The target is a protein-tyrosine-phosphatase from Sauria.

Target sequence: KSTGEKEENVKKNRYKDILPFDHSRVKLTLKTPPQDSDYINANFIKGVHGPKAYVATQGPLANTVIDFWRMIWEYNVAVSTYLKPKTGCFLIS

Starting nanobody, numbered sequentially along the chain: QVQLQESGGGLVQAGGSLRLSCAASGSTRNILFDGWYRQAPGKQRELVAHSNRDGLALYADSVKGRFTISRDNAKNTVYLQMNSLKPEDTAVYYCNAVQRISPTRLYPYWGQGTQVTVSS

Co-folded model of the target and the binder:
């Protein structure tokens, strides 16, 4: 059972069948009450200069906005002002 | 400690506009993200708009194209411009700010809310 399928993470996925691969999923480390979970529906994507060039992730949900910001901050993600409304691929600086 | 105070709510006819303000006071350094949620009677609080310091903004689908979040850093104030208001926008609007309080921790603060009522 993948990390995205765990009971505590089901509501964090926009679509129940679009889940991150466990081997490359983004793991969160910043803590914020009431959440300490490392889970976000996102994967690192390799590029020309290394294995963590981009992040592919779902559009944030109301209950995952802070997790999205945790990811952006922790990995210094550069985000354009507009990507597809439901999913996105973001450059890691 | 950060204190958040919302203002600008009120009664408005459908199609009208309002601008909400949220002034932050206290120890406001390292506020990294801020924005707006709303709660209608009998419903759970929902995202309206949220942004970071680089100007990236996230909006609920129901408000995209009608609402705009912005910030005045000199005044420690975040705004929500609400245009083309609809009766379903009726709710208490809450300001939220997220501060980095240590290298490993974030902390969320909430305002007391301001009522927005949109009549048909």
């Amino acid at each position: 059972k993948s990390t995205g399928e765990k009971e505590e993470n089901v509501k964090k996925n926009r679509y129940k069948d679009i889940l991150p691969f466990d081997h490359s999923r983004v793991k969160l480390t910043l803590k914020t009450p009431p959440q300490d979970s490392d889970y976000i529906n996102a994967n690192f994507i390799k590029g020309v200069h290394g294995p963590k060039a981009y992040v592919a992730t779902q559009g944030p949900l109301a209950n995952t906005v802070i997790d999205f910001w945790r990811m952006i901050w922790e990995y210094n993600v550069a985000v354009s002002t507009y990507l597809k409304p439901k999913t996105g691929c973001f450059l890691i600086s | 400690q950060v204190q958040l105070q919302e203002s600008g709510g009120g009664l408005v006819q459908a199609g009208g506009s309002l601008r909400l303000s949220c002034a932050a006071s206290g120890s406001t350094r390292n506020i990294l993200f801020d924005g707006w949620y709303r709660q209608a009677p009998g419903k759970q609080r929902e995202l309206v708009a949220h942004s970071n310091r680089d100007g990236l903004a996230l909006y609920a689908d129901s408000v995209k194209g009608r609402f705009t979040i912005s910030r005045d850093n000199a005044k420690n104030t975040v705004y929500l411009q609400m245009n083309s208001l609809k009766p379903e926008d009726t709710a208490v609007y809450y300001c939220n700010a997220v501060q980095r309080i240590s290298p490993t921790r974030l902390y969320p603060y909430w305002g007391q809310g301001t009522q927005v009522t949109v009549s048909s």

Every structure here is computed, and each reported effect rests on a model's assessment of the interface rather than on a measurement.

## Thr104Glu in CDR3

Thr104Glu has no predicted effect on binding. The binder's Thr104 makes a backbone-to-backbone hydrogen bond with target Lys31, and glutamate keeps it. That bond needs no particular side chain, which probably explains the tolerance. Elsewhere, binder Phe33 gains contact with target Trp73. The starting design remains the template, the best design so far and the base for the next candidate.

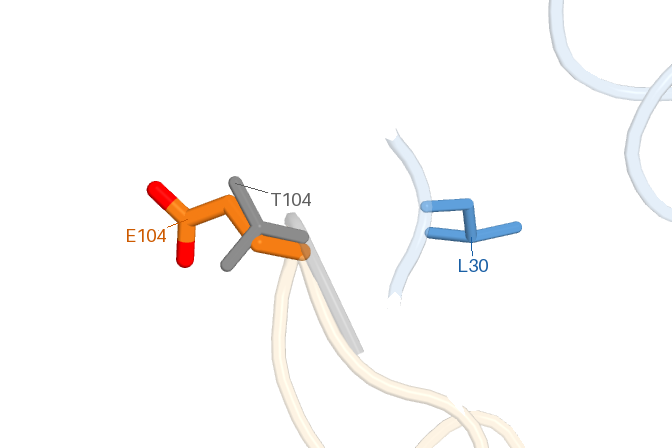
Thr104Glu near target Leu30, with the old side chain in gray, the new one in orange and target residues in blue. Here and below, any dashes link polar atoms that lie close in one sampled model; the description keeps to bonds found in a majority of the models.

## Asp54Gly in CDR2

The binder is changed by Asp54Gly, with no net effect on predicted binding. Neither aspartate nor glycine holds a steady contact with the target, so there seems little to lose here. A hydrogen bond appears between binder Tyr37 and the backbone of target Ala62, but brings no overall gain. The template keeps Asp54.

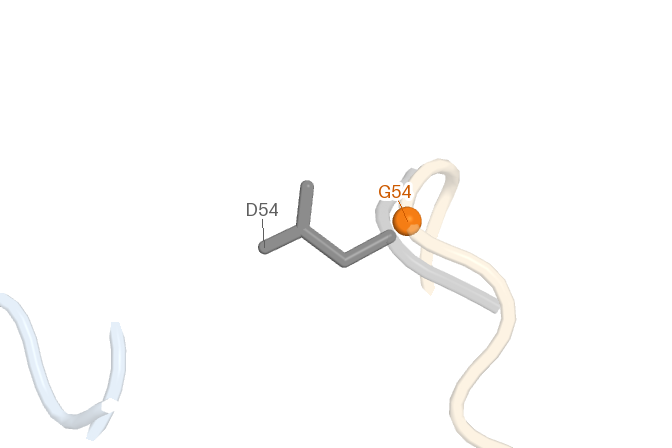
Asp54Gly, with no target residue close enough to be drawn.

## Arg105Ile in CDR3

Once Arg105Ile is introduced, the modelled interaction persists essentially unaltered. Arginine lies against target Lys31, whereas isoleucine rests on target Pro33. Binder Phe33 picks up target Trp73, while binder Tyr107 leaves target Pro33 and the salt bridge from binder Asp61 to target Lys86 disappears. These changes may offset one another, or each may matter little. Arg105 stays.

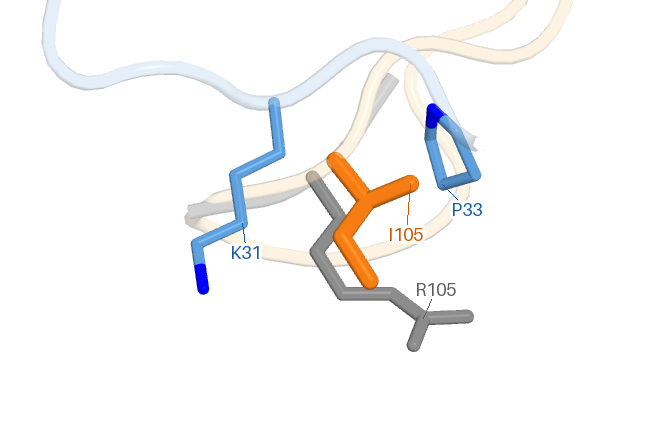
Arg105Ile beside target Lys31 and Pro33.

## His50Val in CDR2

The predicted effect of His50Val on binding, judged against the template, is a large reduction. Histidine sits against Val65 and Trp69 in a helical part of the target, and also hydrogen-bonds to Trp69. With valine, the model finds no reliable placement for the binder. Valine is shorter and its side chain cannot hydrogen-bond, so lost shape, lost polarity or both could be responsible. His50 stays.

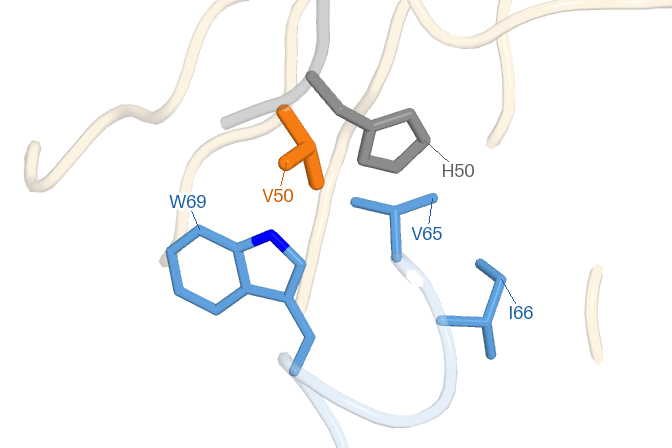
His50Val with target Val65, Ile66 and Trp69.

## Leu56Tyr in CDR2

Leu56Tyr leaves predicted binding about the same. Leucine touches target Trp69 and Val79, and tyrosine keeps both while extending to target Thr81. The salt bridge from binder Asp61 to target Lys86 drops out. The site apparently has room for an aromatic ring that can do leucine's nonpolar job, but the mutation is not carried forward.

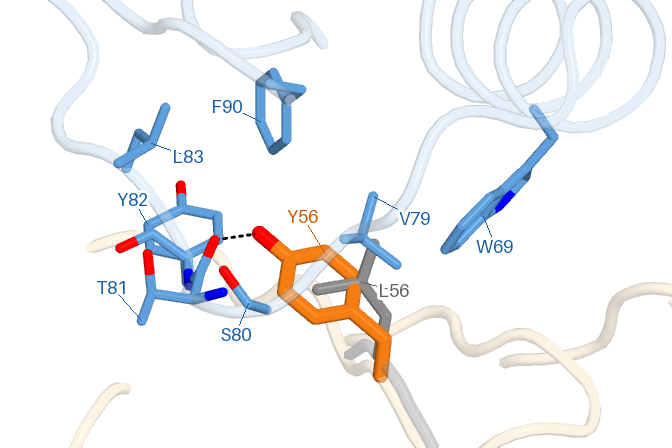
Leu56Tyr among target residues including Trp69, Val79, Thr81 and Leu83.

## Asn52Ser in CDR2

The binder next receives Asn52Ser, and no net change in binding is predicted. Serine touches target Trp69 just as asparagine does, and binder Phe33 adds a contact with target Trp73. Both side chains are small, polar and uncharged, which suggests that the amide itself is dispensable. The template is unchanged.

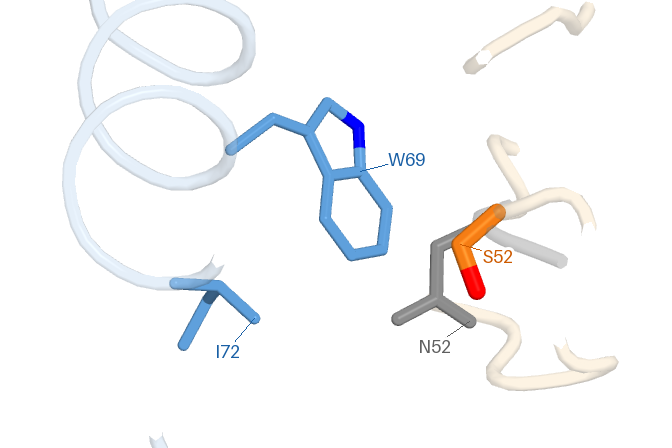
Asn52Ser next to target Trp69 and Ile72.

## Pro108Gly in CDR3

With Pro108Gly in place, the modelled interaction weakens. Proline only grazes target Thr32 and Pro33, and glycine makes no lasting contact. Binder Tyr107 also loses target Pro33, and binder Asp61 loses its salt bridge to target Lys86.

Those same indirect losses accompany Arg105Ile without a penalty, so they are an unconvincing explanation. More plausibly, proline's ring holds CDR3 in a useful shape that flexible glycine cannot maintain. Pro108 stays.

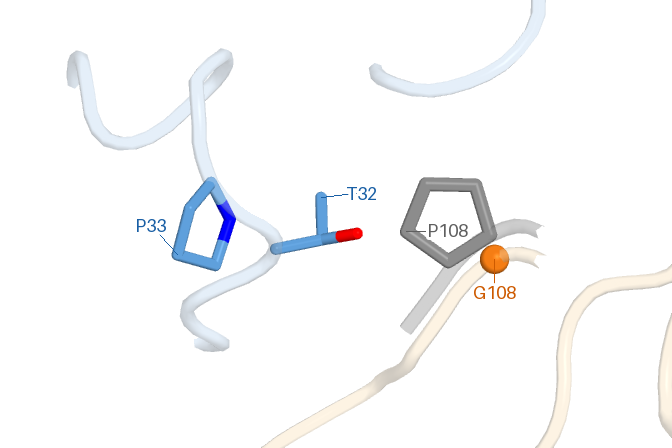
Pro108Gly beside target Thr32 and Pro33.

## Arg100Leu in CDR3

Against the template, the computed effect of Arg100Leu on binding is an improvement. Both side chains lie against target Trp73, so the contact partners alone do not explain the gain. Leucine may cover the tryptophan's ring without the cost of drawing a charged group away from water. This candidate becomes the template.

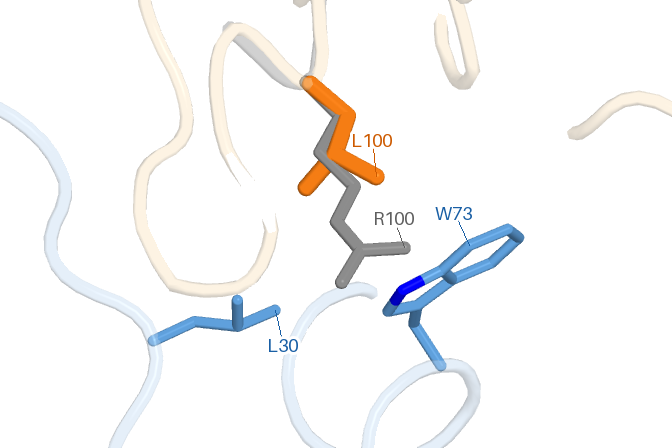
Arg100Leu with target Leu30 and Trp73.

## Ser102Thr in CDR3

Ser102Thr has no appreciable effect on predicted binding. Neither residue engages the target consistently, so threonine's extra methyl group presumably has no surface to cover. The template keeps Ser102.

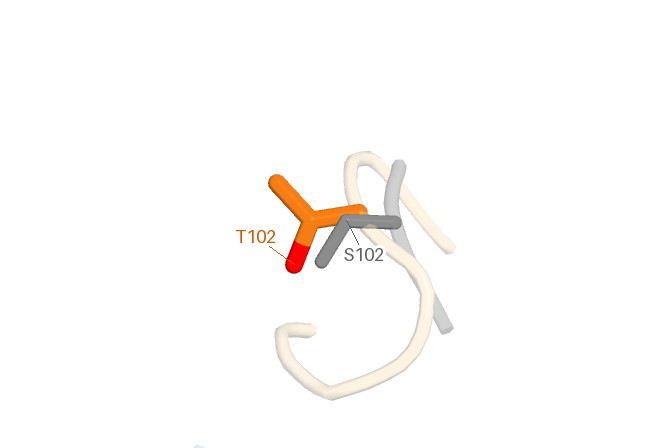
Ser102Thr, with no target residue near enough to show.

## Phe33Arg in CDR1

The binder is changed by Phe33Arg, and what follows is a severe impairment of predicted binding. Phenylalanine rests on target Trp69, whereas the arginine candidate has no dependable bound structure. A likely reason is that a flexible, charged side chain cannot replace a flat ring against this tryptophan. Phe33 stays.

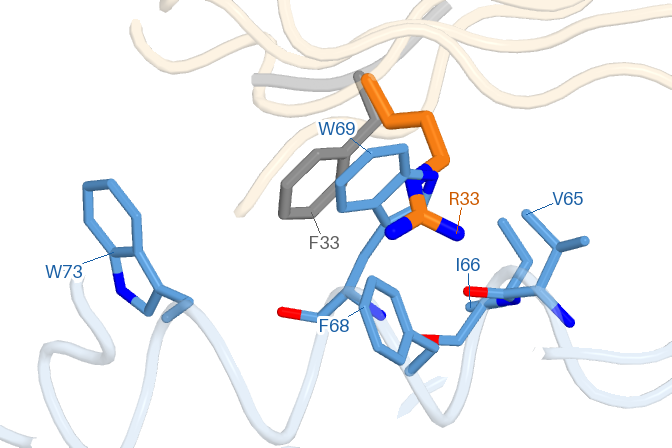
Phe33Arg laid onto the template's pose, with target residues including Val65, Trp69 and Trp73.

## Asn52Asp in CDR2

Once Asn52Asp is introduced, the modelled interaction weakens sharply. Aspartate still touches target Trp69, and binder Leu58 even gains target Leu83, so the contacts do not account for the drop. Aspartate is nearly the same shape as asparagine, and neutral serine is tolerated here. That points to the negative charge, which would be costly to bury against a tryptophan. Asn52 stays.

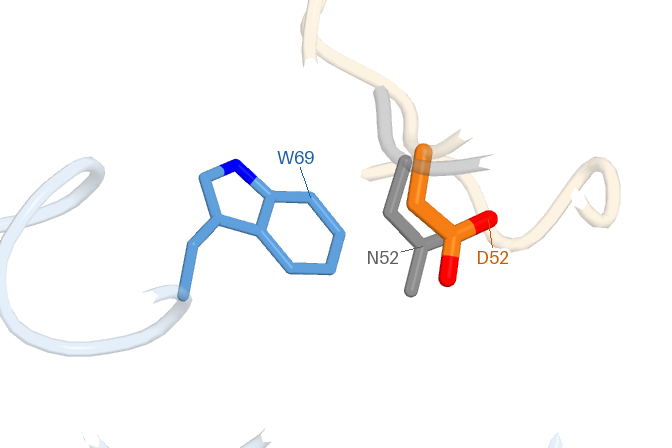
Asn52Asp against target Trp69.

## Ile101Thr in CDR3

The expected effect of Ile101Thr on binding, compared with the template, is neutral. Although it neighbors Leu100 in the binder, this position has no persistent target contact with either side chain. Making it more polar therefore seems to matter little, and the template keeps isoleucine.

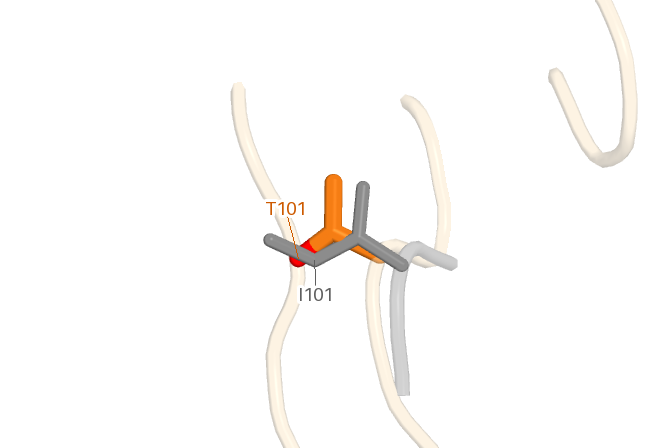
Ile101Thr, with no target residue within drawing range.

## Leu56Ser in CDR2

Leu56Ser weakens predicted binding. In the current template, leucine reaches target Phe68, Trp69 and Val79, while serine retains only Val79. New contacts from binder Val98 to target Ile66 and from binder Leu106 to target Arg70 do not make up the difference. Since tyrosine is tolerated here, the position appears to need enough nonpolar bulk to reach the target's aromatic residues. Leu56 stays.

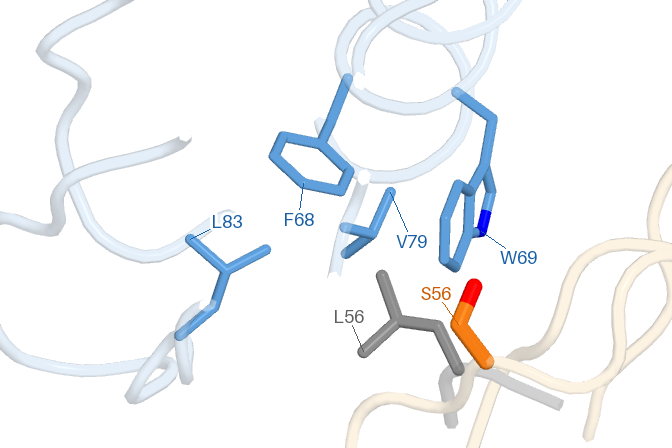
Leu56Ser with target Phe68, Trp69, Val79 and Leu83.

## Phe33Ile in CDR1

The binder takes on Phe33Ile, and the predicted result is a large loss of binding. In place of phenylalanine's contact with target Trp69, the model offers no trustworthy arrangement of the complex. Isoleucine is nonpolar, so hydrophobicity alone seems insufficient. Together with the arginine result, this suggests that the size and flat shape of the ring matter. The template keeps Phe33.

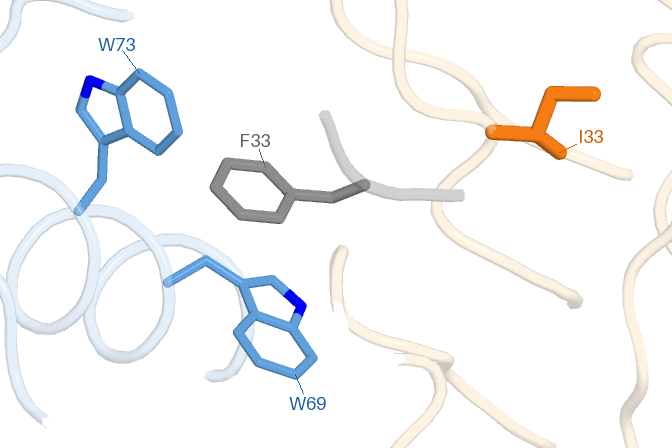
Phe33Ile laid onto the template's pose, beside target Trp69 and Trp73.

## Val98Tyr in CDR3

With Val98Tyr introduced, the modelled interaction strengthens. Valine only brushes target Ile66. Tyrosine settles against both Ile66, in a helix, and Thr32, in a target loop. The larger ring probably fills space between them that valine leaves open. This candidate, which also carries Arg100Leu, becomes the template.

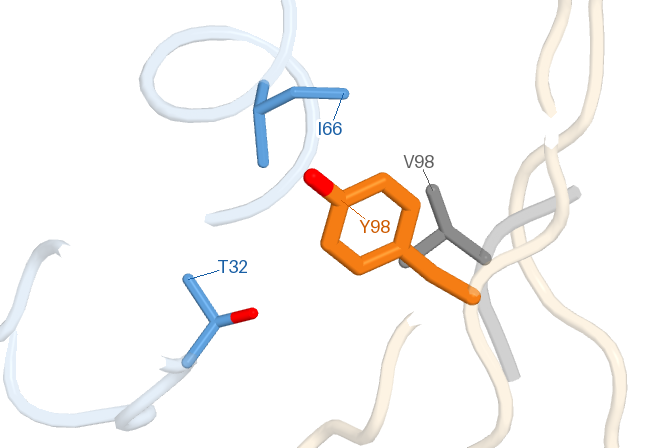
Val98Tyr with target Thr32 and Ile66.

## Leu106Ser in CDR3

Judged against the template, the predicted effect of Leu106Ser on binding is a reduction. Leucine nestles against target Leu30 and Thr32, while its backbone hydrogen-bonds to that of target Lys31. Serine keeps the backbone bond and the Leu30 contact, but trades packing against Thr32 for a hydrogen bond to it. That bond apparently does not repay the lost nonpolar surface. Leu106 stays.

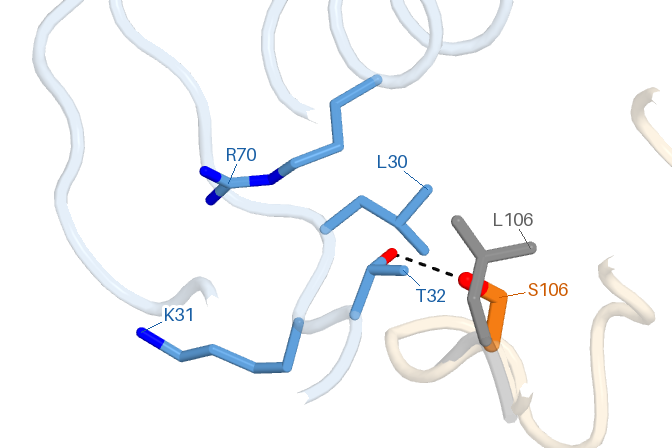
Leu106Ser with target Leu30, Lys31, Thr32 and Arg70.

## What this target wants from a binder

The best design is Val98Tyr + Arg100Leu, which is predicted to bind far better than the starting nanobody and has a confidently modelled interface.

Its sequence: QVQLQESGGGLVQAGGSLRLSCAASGSTRNILFDGWYRQAPGKQRELVAHSNRDGLALYADSVKGRFTISRDNAKNTVYLQMNSLKPEDTAVYYCNAYQLISPTRLYPYWGQGTQVTVSS

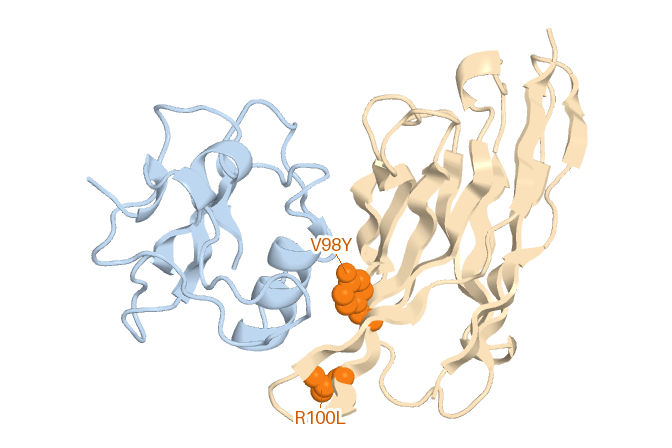
The final complex, with the target in pale blue, the binder in pale orange and the side chains of Tyr98 and Leu100 as orange spheres.

The predictions favor close, uncharged coverage of the target's helical surface, above all Trp69. Around that residue, the binder does best to keep the ring of Phe33 and the hydrogen-bonding His50, with a small neutral residue at position 52 and a bulky one, leucine or tyrosine, at 56. Binder Leu32, Leu47 and Leu58 extend this mostly nonpolar face, though no mutation tests them.

In CDR3, the predictions favor leucine over arginine at 100, against target Trp73, and tyrosine over valine at 98, against target Thr32 and Ile66. Binder residues 104 and 106 hold target Lys31 through backbone hydrogen bonds, with Leu106 adding nonpolar packing and Pro108 probably bracing the loop. Binder positions 54, 101, 102, 104 and 105 each tolerate the substitution tried, without benefit.

The changes the predictions disfavor are charged residues at binder positions 33 and 52, small branched replacements for Phe33 or His50, serine in place of Leu56 or Leu106, and glycine in place of Pro108.